A protein surface that mixes charged side chains with oily ones, across strands, loops and helices, poses a chemical problem: a binder must fit its shape while compensating every polar group it separates from water. The target here is a toxin, possibly just one domain of it, and the binder is a nanobody.

Target sequence: MGFEWDENKRQKNLQRHGIDFESAKEIWQGTVLEVPSHHSDPGEERILAVGQIEGRFITVVFTFRGNNRRIISARAARQNEKENYQKEVG

Starting nanobody: EVQLVESGGGLVQPGGSLTLSCAASGFTISSYFMAWYRQAPGKKRELVAGIFISGYTYYMDSVKGRFTISRDNAKNSVYLQMNSLRAEDTAVYYCAASNTIRSAGSPSRDYWGQGTLVTVSS

Predicted structure:
């Protein structure tokens, strides 16, 4: 499974959150918790992926596009997201 | 062969209650995120409720306080208790299973039931 993104969104995300989508892919080198987003538009399924880069918890929002994960945003994980990861994975 | 088989749908009056059941075979639900989705005619499918491996639950806003998802790992089954039903709850309800714990090279495994019709009408 590959990755894709909109380049303008990548640049905005880097400015806003300090996280490059190219680097965000690294969470999938370890264990990732992927769950449906509860704030998606009706009928549009976005996935929240919680994982780690060098010990930092990162949340990547993506949607499936054929054989790719299309990255929409990447940010530091919120406390409840870290806690859910630890309960599910740990 | 993997199967999810929903049951318990039917016709009910507004304010009534139904319990949906989802029996899994060919896999063990204990390692899966289990969920109920619904789809009304002409509308997109929407996530109604989910239950994580840990037992933590999610509900869409319009069903909070009225619907309760539960799982019974020993019976390999998931349930949706629907109370205070409204006309807008009319839909085909689908049971789904997803492997939410992933790593590089790990395939996504999503299983879907065939659906059970819930009609809320006078």

Nothing here is measured in an assay; all structures and effects on binding are computed. Residues are numbered sequentially along each chain, not by an antibody scheme. Each step applies one or more substitutions to the baseline, the best design so far. The first baseline is the starting nanobody, which cannot be placed on the target with confidence.

Is I101Y, in the binder's CDR3 loop, a favourable change for binding?

Prediction: No, unfavourable. Neither the isoleucine design nor the larger, aromatic tyrosine variant has a reliable pose, so contacts cannot explain the result.

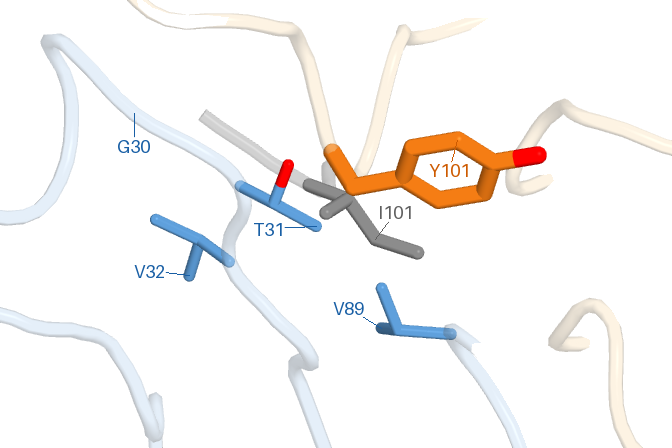
I101Y near target Val32 and Val89, with the old binder laid onto the new pose, the old side chain in gray, the new in orange and target residues in blue. These views use one predicted model apiece and draw its polar contacts as dashes; the text follows the consensus of the predictions, so the two can differ.

What does F52N in CDR2 mean for binding?

Prediction: Decline. A small polar amide replaces an aromatic ring, and the binder's placement stays uncertain.

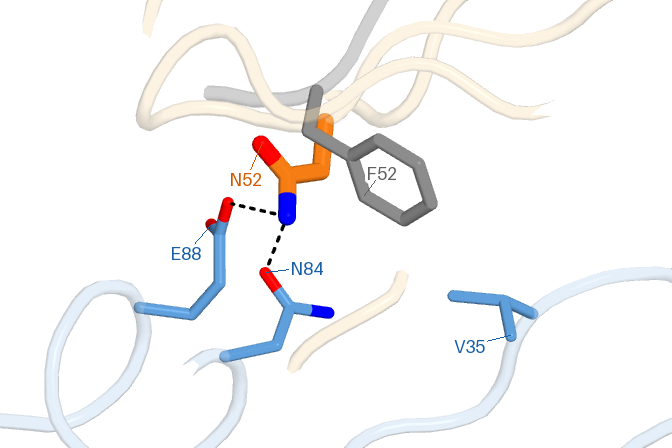
F52N with target Val35, Asn84 and Glu88.

Does R102S in CDR3 hurt binding?

Prediction: Yes, binding suffers. Serine removes a long, positively charged side chain, though no dependable pose shows what that costs at the interface.

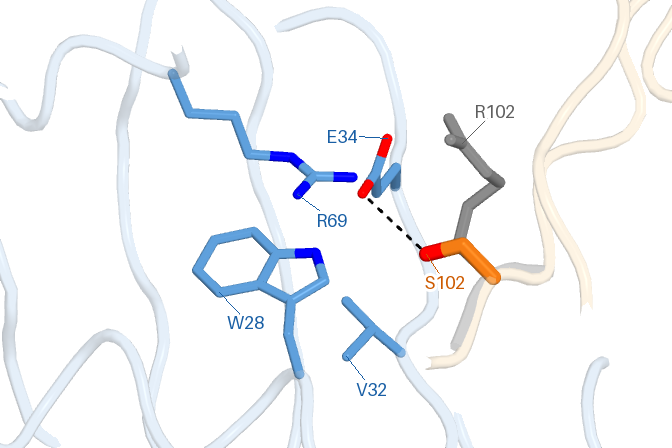
R102S with target Val32, Glu34 and Arg69.

Is the CDR3 variant I101H+R102S a poorer binder than the baseline?

Prediction: Yes, poorer. Putting a histidine ring beside the serine still leaves the pose unresolved.

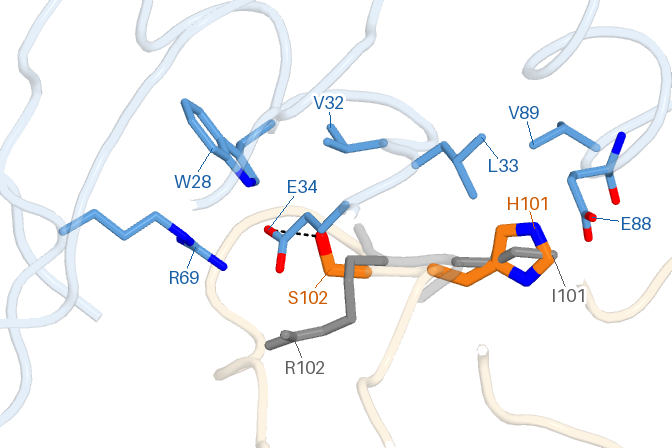
I101H+R102S with target Val32, Glu34, Glu88 and Val89.

Does Y58F+I101R bind more tightly or more loosely than the baseline?

Prediction: More loosely. CDR2 loses a hydroxyl and CDR3 gains a charge, with no trustworthy contacts to interpret. The starting nanobody remains the baseline.

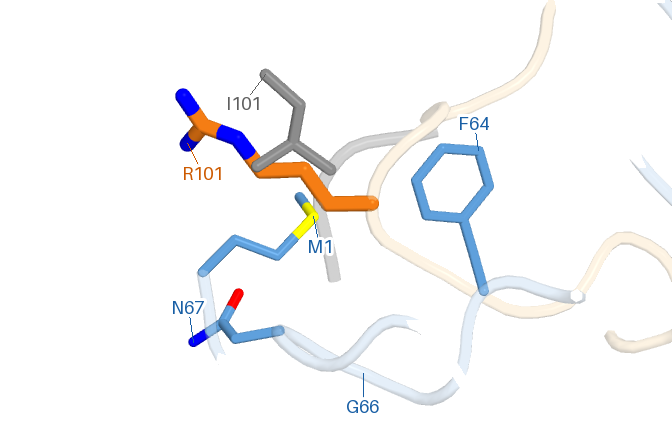
I101R near target Phe64 and Asn67, with the old binder laid onto the new pose.

Gain, loss or no change from A104P in CDR3?

Prediction: Gain. The binder now has a confident pose, with its Pro104 resting against target Gln29 and Gly30, where a helix gives way to a loop. Proline restricts backbone rotation, so it may hold CDR3 in a shape that suits this surface. A104P enters the baseline.

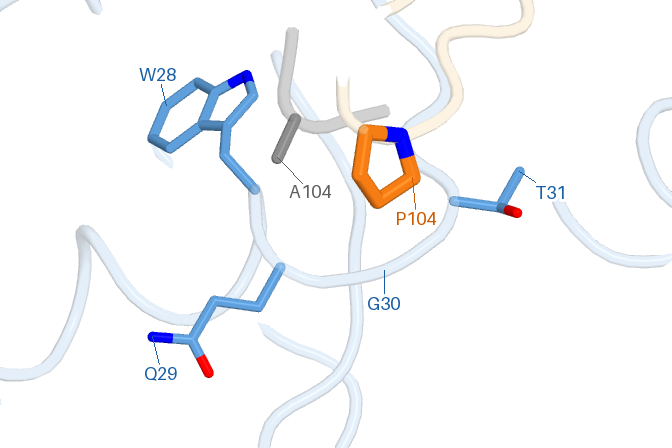
A104P with target Gln29 and Gly30.

Is I101Q+R102H a favourable change?

Prediction: No, strongly unfavourable. In the baseline, binder Ile101 lies against target Glu88 and Val89. Binder Arg102 makes a backbone-to-backbone hydrogen bond with target Val32 and leans on target Glu34, forming a salt bridge despite the nearby positive charge of target Arg69. The variant has no reliable pose. Losing either the oily contact or the charge pairing could be responsible.

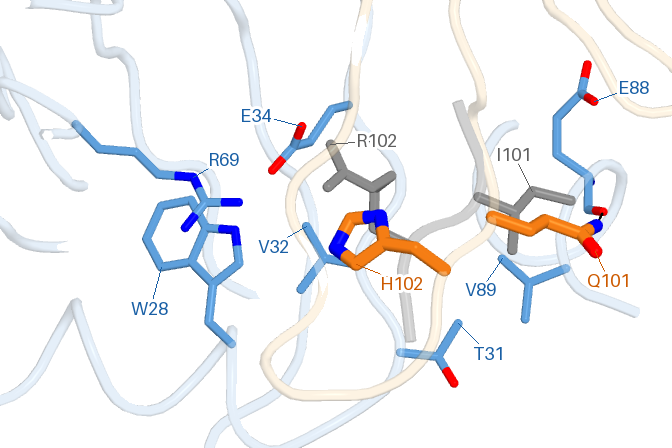
I101Q+R102H with target Val32, Glu34, Arg69, Glu88 and Val89.

Briefly, what is the binding consequence of S54K in CDR2?

Prediction: A steep decline. Binder Ser54 hydrogen-bonds to target Glu88 through both backbone and side chain, whereas the lysine variant cannot be placed confidently. A positive charge might seem to suit glutamate, but lysine is probably too long to reproduce serine's close fit.

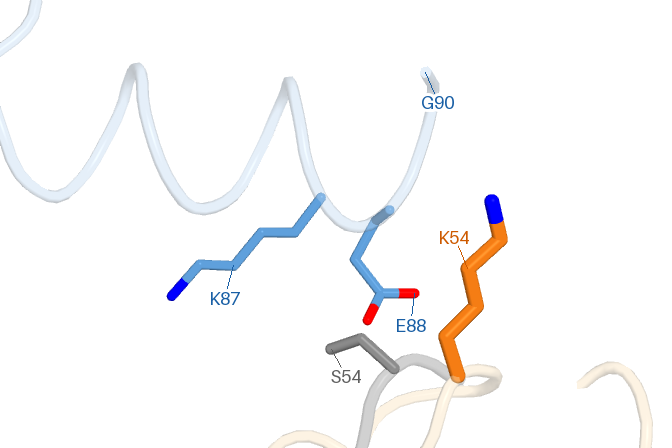
S54K with target Lys87 and Glu88.

Does S54W hurt binding?

Prediction: Yes, badly. Tryptophan also removes the hydroxyl that bonds to target Glu88, and the pose again becomes uncertain. Two chemically different large residues faring alike suggests that this position needs a small hydrogen-bond donor.

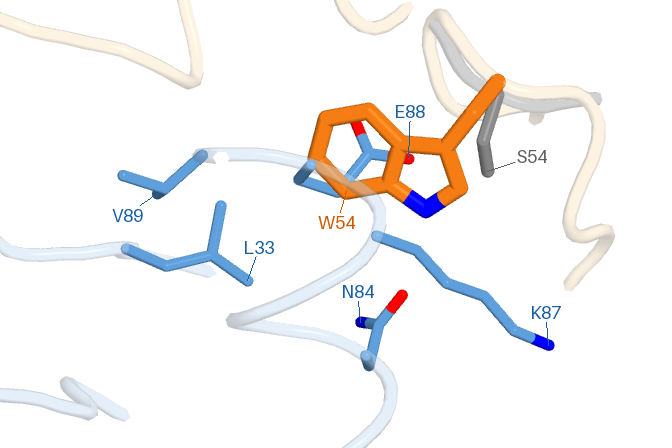
S54W near target Asn84, Lys87 and Glu88, with the variant laid onto the earlier design's pose.

Is the CDR2 variant Y58S a poorer binder than the baseline?

Prediction: No, it is a far better one. Binder Tyr58 only grazes target His38, but serine hydrogen-bonds to that loop residue, and so now does the backbone of binder Met60. Binder Phe33 also gains contact with target Val35, and binder Tyr37 with target Glu45. Removing the bulky ring plausibly lets this whole face settle closer. Y58S joins the baseline.

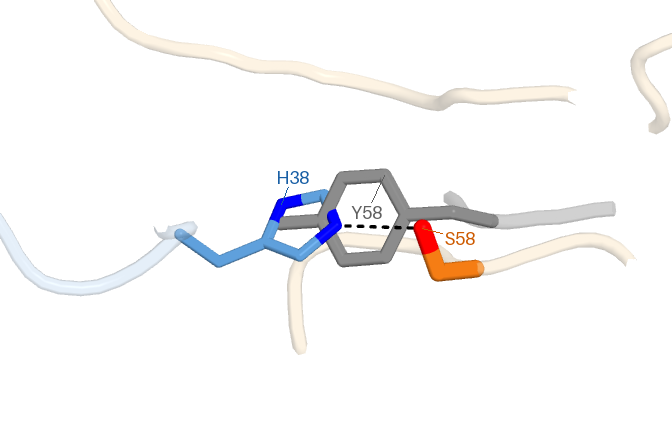
Y58S with target His38.

Does I29V+I53P bind more tightly or more loosely?

Prediction: More loosely. Binder position 29, in CDR1, has no lasting target contact with either residue. In CDR2, the Ile53 backbone hydrogen-bonds to target Glu88, which proline merely brushes. Binder Tyr37 also loses its hydrogen bond and packing with target Glu45. Proline is the likelier cause, though this step does not separate the two substitutions.

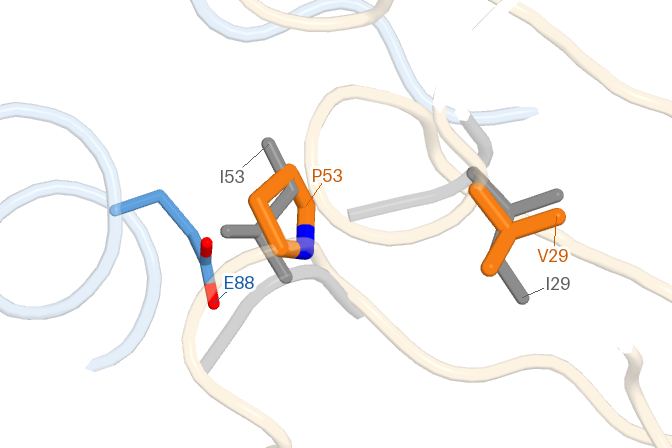
I29V+I53P with target Glu88.

Gain, loss or no change from R102N+P104Q in CDR3?

Prediction: A large loss. Binder Asn102 keeps the backbone bond to target Val32 but offers target Glu34 a neutral hydrogen bond in place of the salt bridge. Binder Gln104 only skims target Trp28 and Gly30, and binder Ile101 loses contact with target Glu88. Weaker charge pairing and a more flexible loop may both contribute.

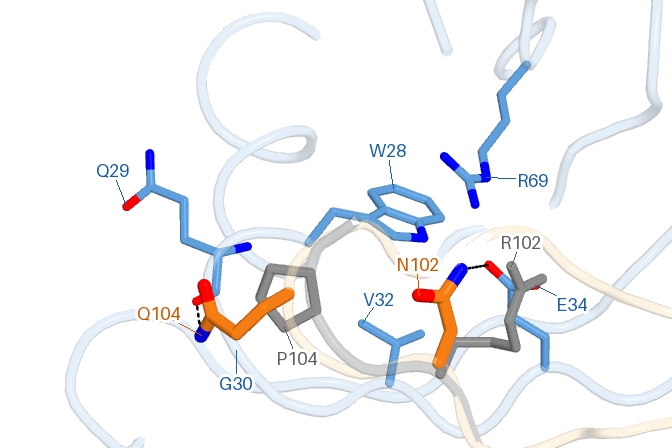
R102N+P104Q with target Gln29, Gly30, Val32 and Glu34.

Is T100S+I101V, in CDR3, favourable for binding?

Prediction: Yes, favourable. Each side chain shrinks by one carbon. Binder Ser100 keeps the backbone-to-backbone bond with target Glu34 but gives up threonine's packing there, while binder Val101 still sits against target Glu88 and Val89. Framework Leu47 of the binder loses a backbone hydrogen bond to target His38. These contacts do not explain the gain, and neither substitution can claim it alone. Both enter the baseline.

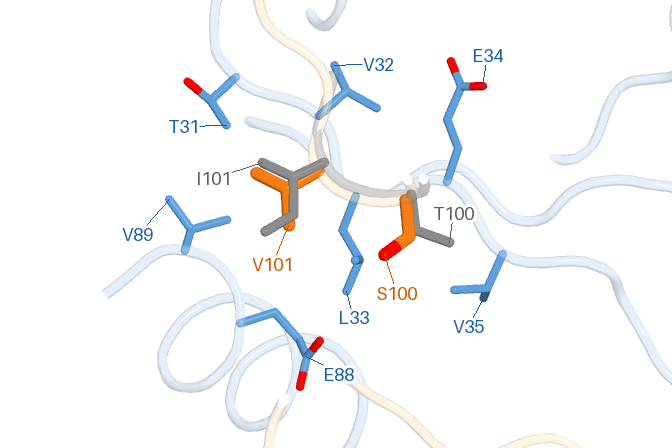
T100S+I101V with target Glu34, Glu88 and Val89.

In brief, what does S100V+R102L do to binding?

Prediction: A sharp decline. Both positions keep their backbone bonds, and binder Val100 adds packing against target Leu33 and Glu34, but leucine cannot form the salt bridge to Glu34. Binder Leu47 regains its bond to target His38, while binder Phe33 parts from target Val35 and binder Tyr37 from target Glu45. The added oily surface apparently cannot repay these losses.

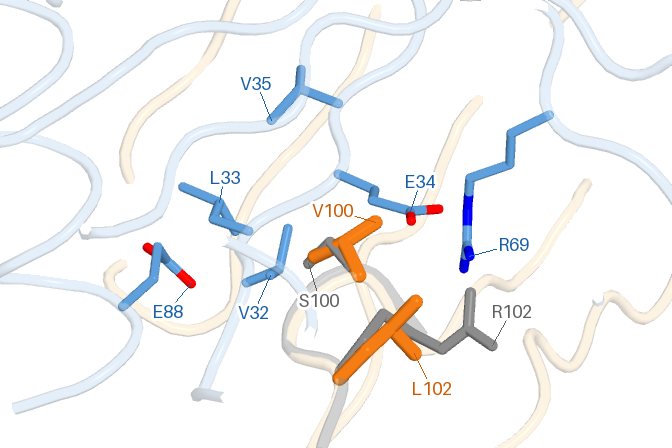
S100V+R102L with target Val32, Leu33 and Glu34.

Does S54G+R102H hurt binding?

Prediction: Yes, severely. The backbone bonds survive, but glycine has no hydroxyl for target Glu88, and the mostly neutral histidine makes no salt bridge with target Glu34. New hydrogen bonds from binder Leu47 to target His38 and from binder Ser103 to target Thr31 do not compensate. Loosening the hold on both glutamates at once may explain the size of the drop.

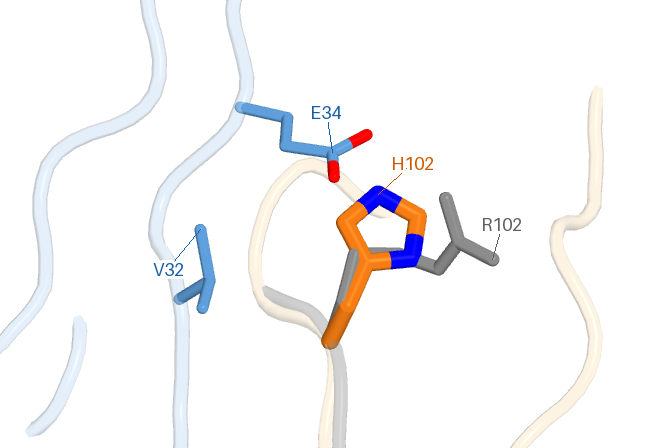
R102H with target Val32 and Glu34.

Does R102L alone make a poorer binder than the baseline?

Prediction: Yes, poorer. Leucine preserves the backbone bond to target Val32 and the packing against target Glu34, and it removes the like charge near target Arg69. Binder Ser108 even gains a hydrogen bond to that glutamate. The missing salt bridge therefore seems worth more than the relief from repulsion.

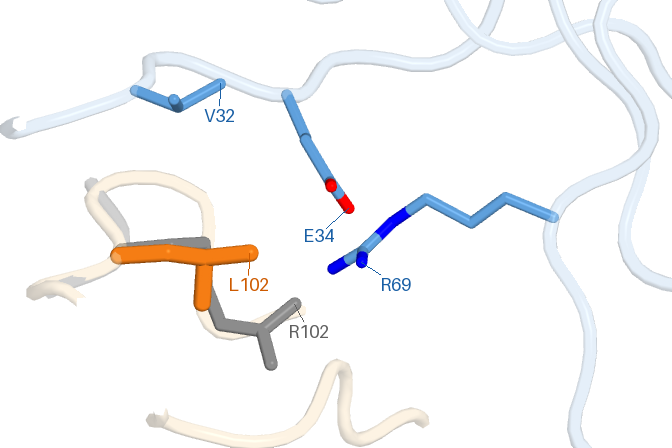
R102L with target Val32, Glu34 and Arg69.

With S100V alone, is binding tighter or looser?

Prediction: Looser. Valine keeps the backbone bond and adds contact with target Leu33 and Glu34. Binder Leu47 recovers its bond to target His38, but binder Tyr37 loses its packing against target Glu45. Valine, like the original threonine, branches close to the backbone, which may make for an awkward fit beside the target's strand.

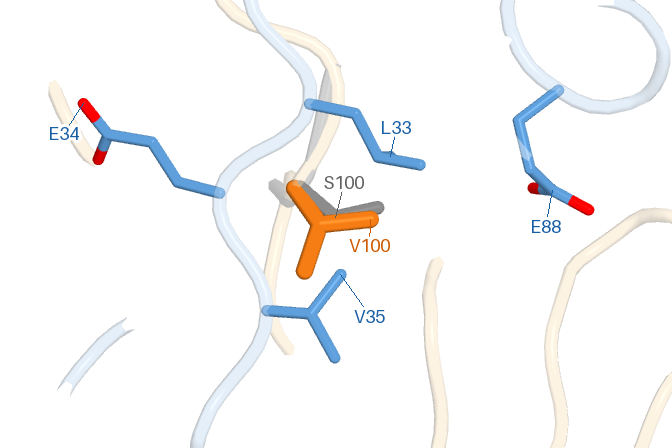
S100V with target Leu33, Glu34 and Val35.

Gain, loss or no change from S108R in CDR3?

Prediction: Essentially no change. Binder Ser108 has no persistent partner, while arginine reaches target Phe64. That contact, outside the main site, seems to add little, and the baseline keeps serine.

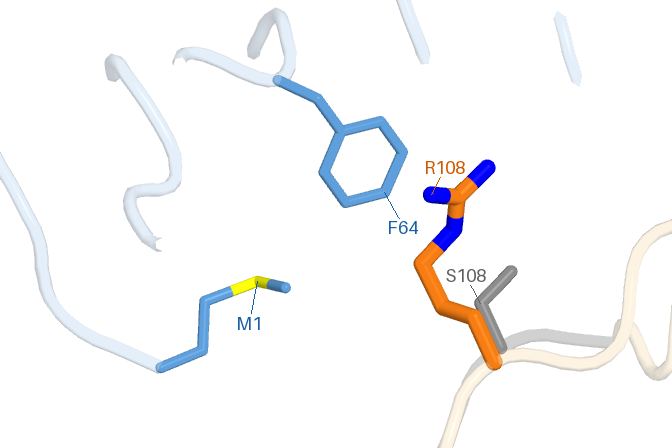
S108R with target Met1 and Phe64.

Is I53P on its own a favourable change?

Prediction: No, strongly unfavourable. The backbone hydrogen bond to target Glu88 again gives way to a glancing touch, and new packing of binder Phe52 against target Leu33 does not make up for it. Proline has no backbone NH to donate, which likely accounts for the loss here and fits the earlier result with I29V+I53P.

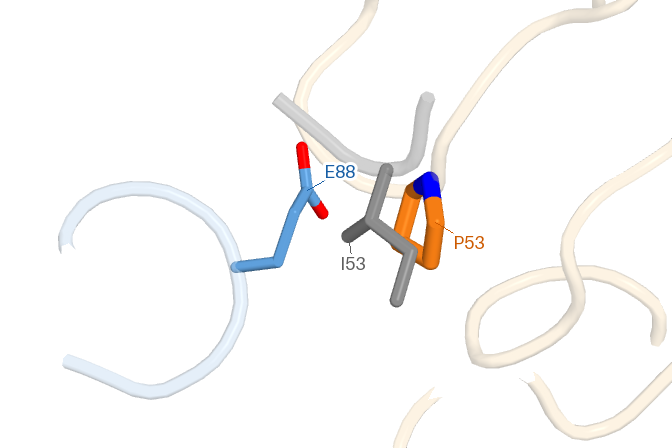
I53P with target Glu88.

The best design overall carries Y58S+T100S+I101V+A104P. It has a confidently modelled interface and is predicted to bind far better than the start.

Final sequence: EVQLVESGGGLVQPGGSLTLSCAASGFTISSYFMAWYRQAPGKKRELVAGIFISGYTSYMDSVKGRFTISRDNAKNSVYLQMNSLRAEDTAVYYCAASNSVRSPGSPSRDYWGQGTLVTVSS

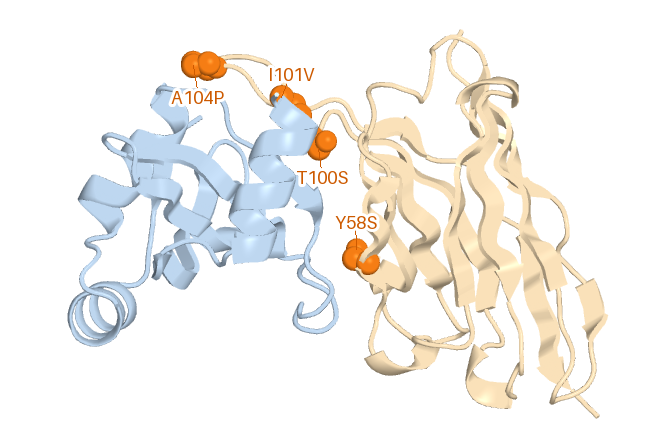
The whole final complex, with the target in pale blue, the binder in pale orange and the side chains that differ from the start as orange spheres.

The predictions favour a binder whose CDR3 backbone pairs with target Val32 and Glu34. In that loop they prefer arginine at 102 for the salt bridge to target Glu34, and proline at 104 against target Gln29 and Gly30. They also favour the compact pair Ser100 and Val101, tested together, with the valine against target Glu88 and Val89.

In CDR2, they favour a free backbone NH at 53 and serine at 54 to hold target Glu88, plus a small hydroxyl-bearing side chain at 58 for target His38. The binder's aromatic Phe33, Phe52 and Tyr56 provide surrounding packing, and its framework residues Tyr37, Lys44, Leu47 and Met60 meet the target's stretch from Pro36 to Glu45.

The predictions argue against proline at binder position 53, bulk at 54 or 58, valine at 100 and loss of the charge at 102. At this site, modelled binding appears to benefit more from well-placed polar bonds and compact side chains than from extra oily contact.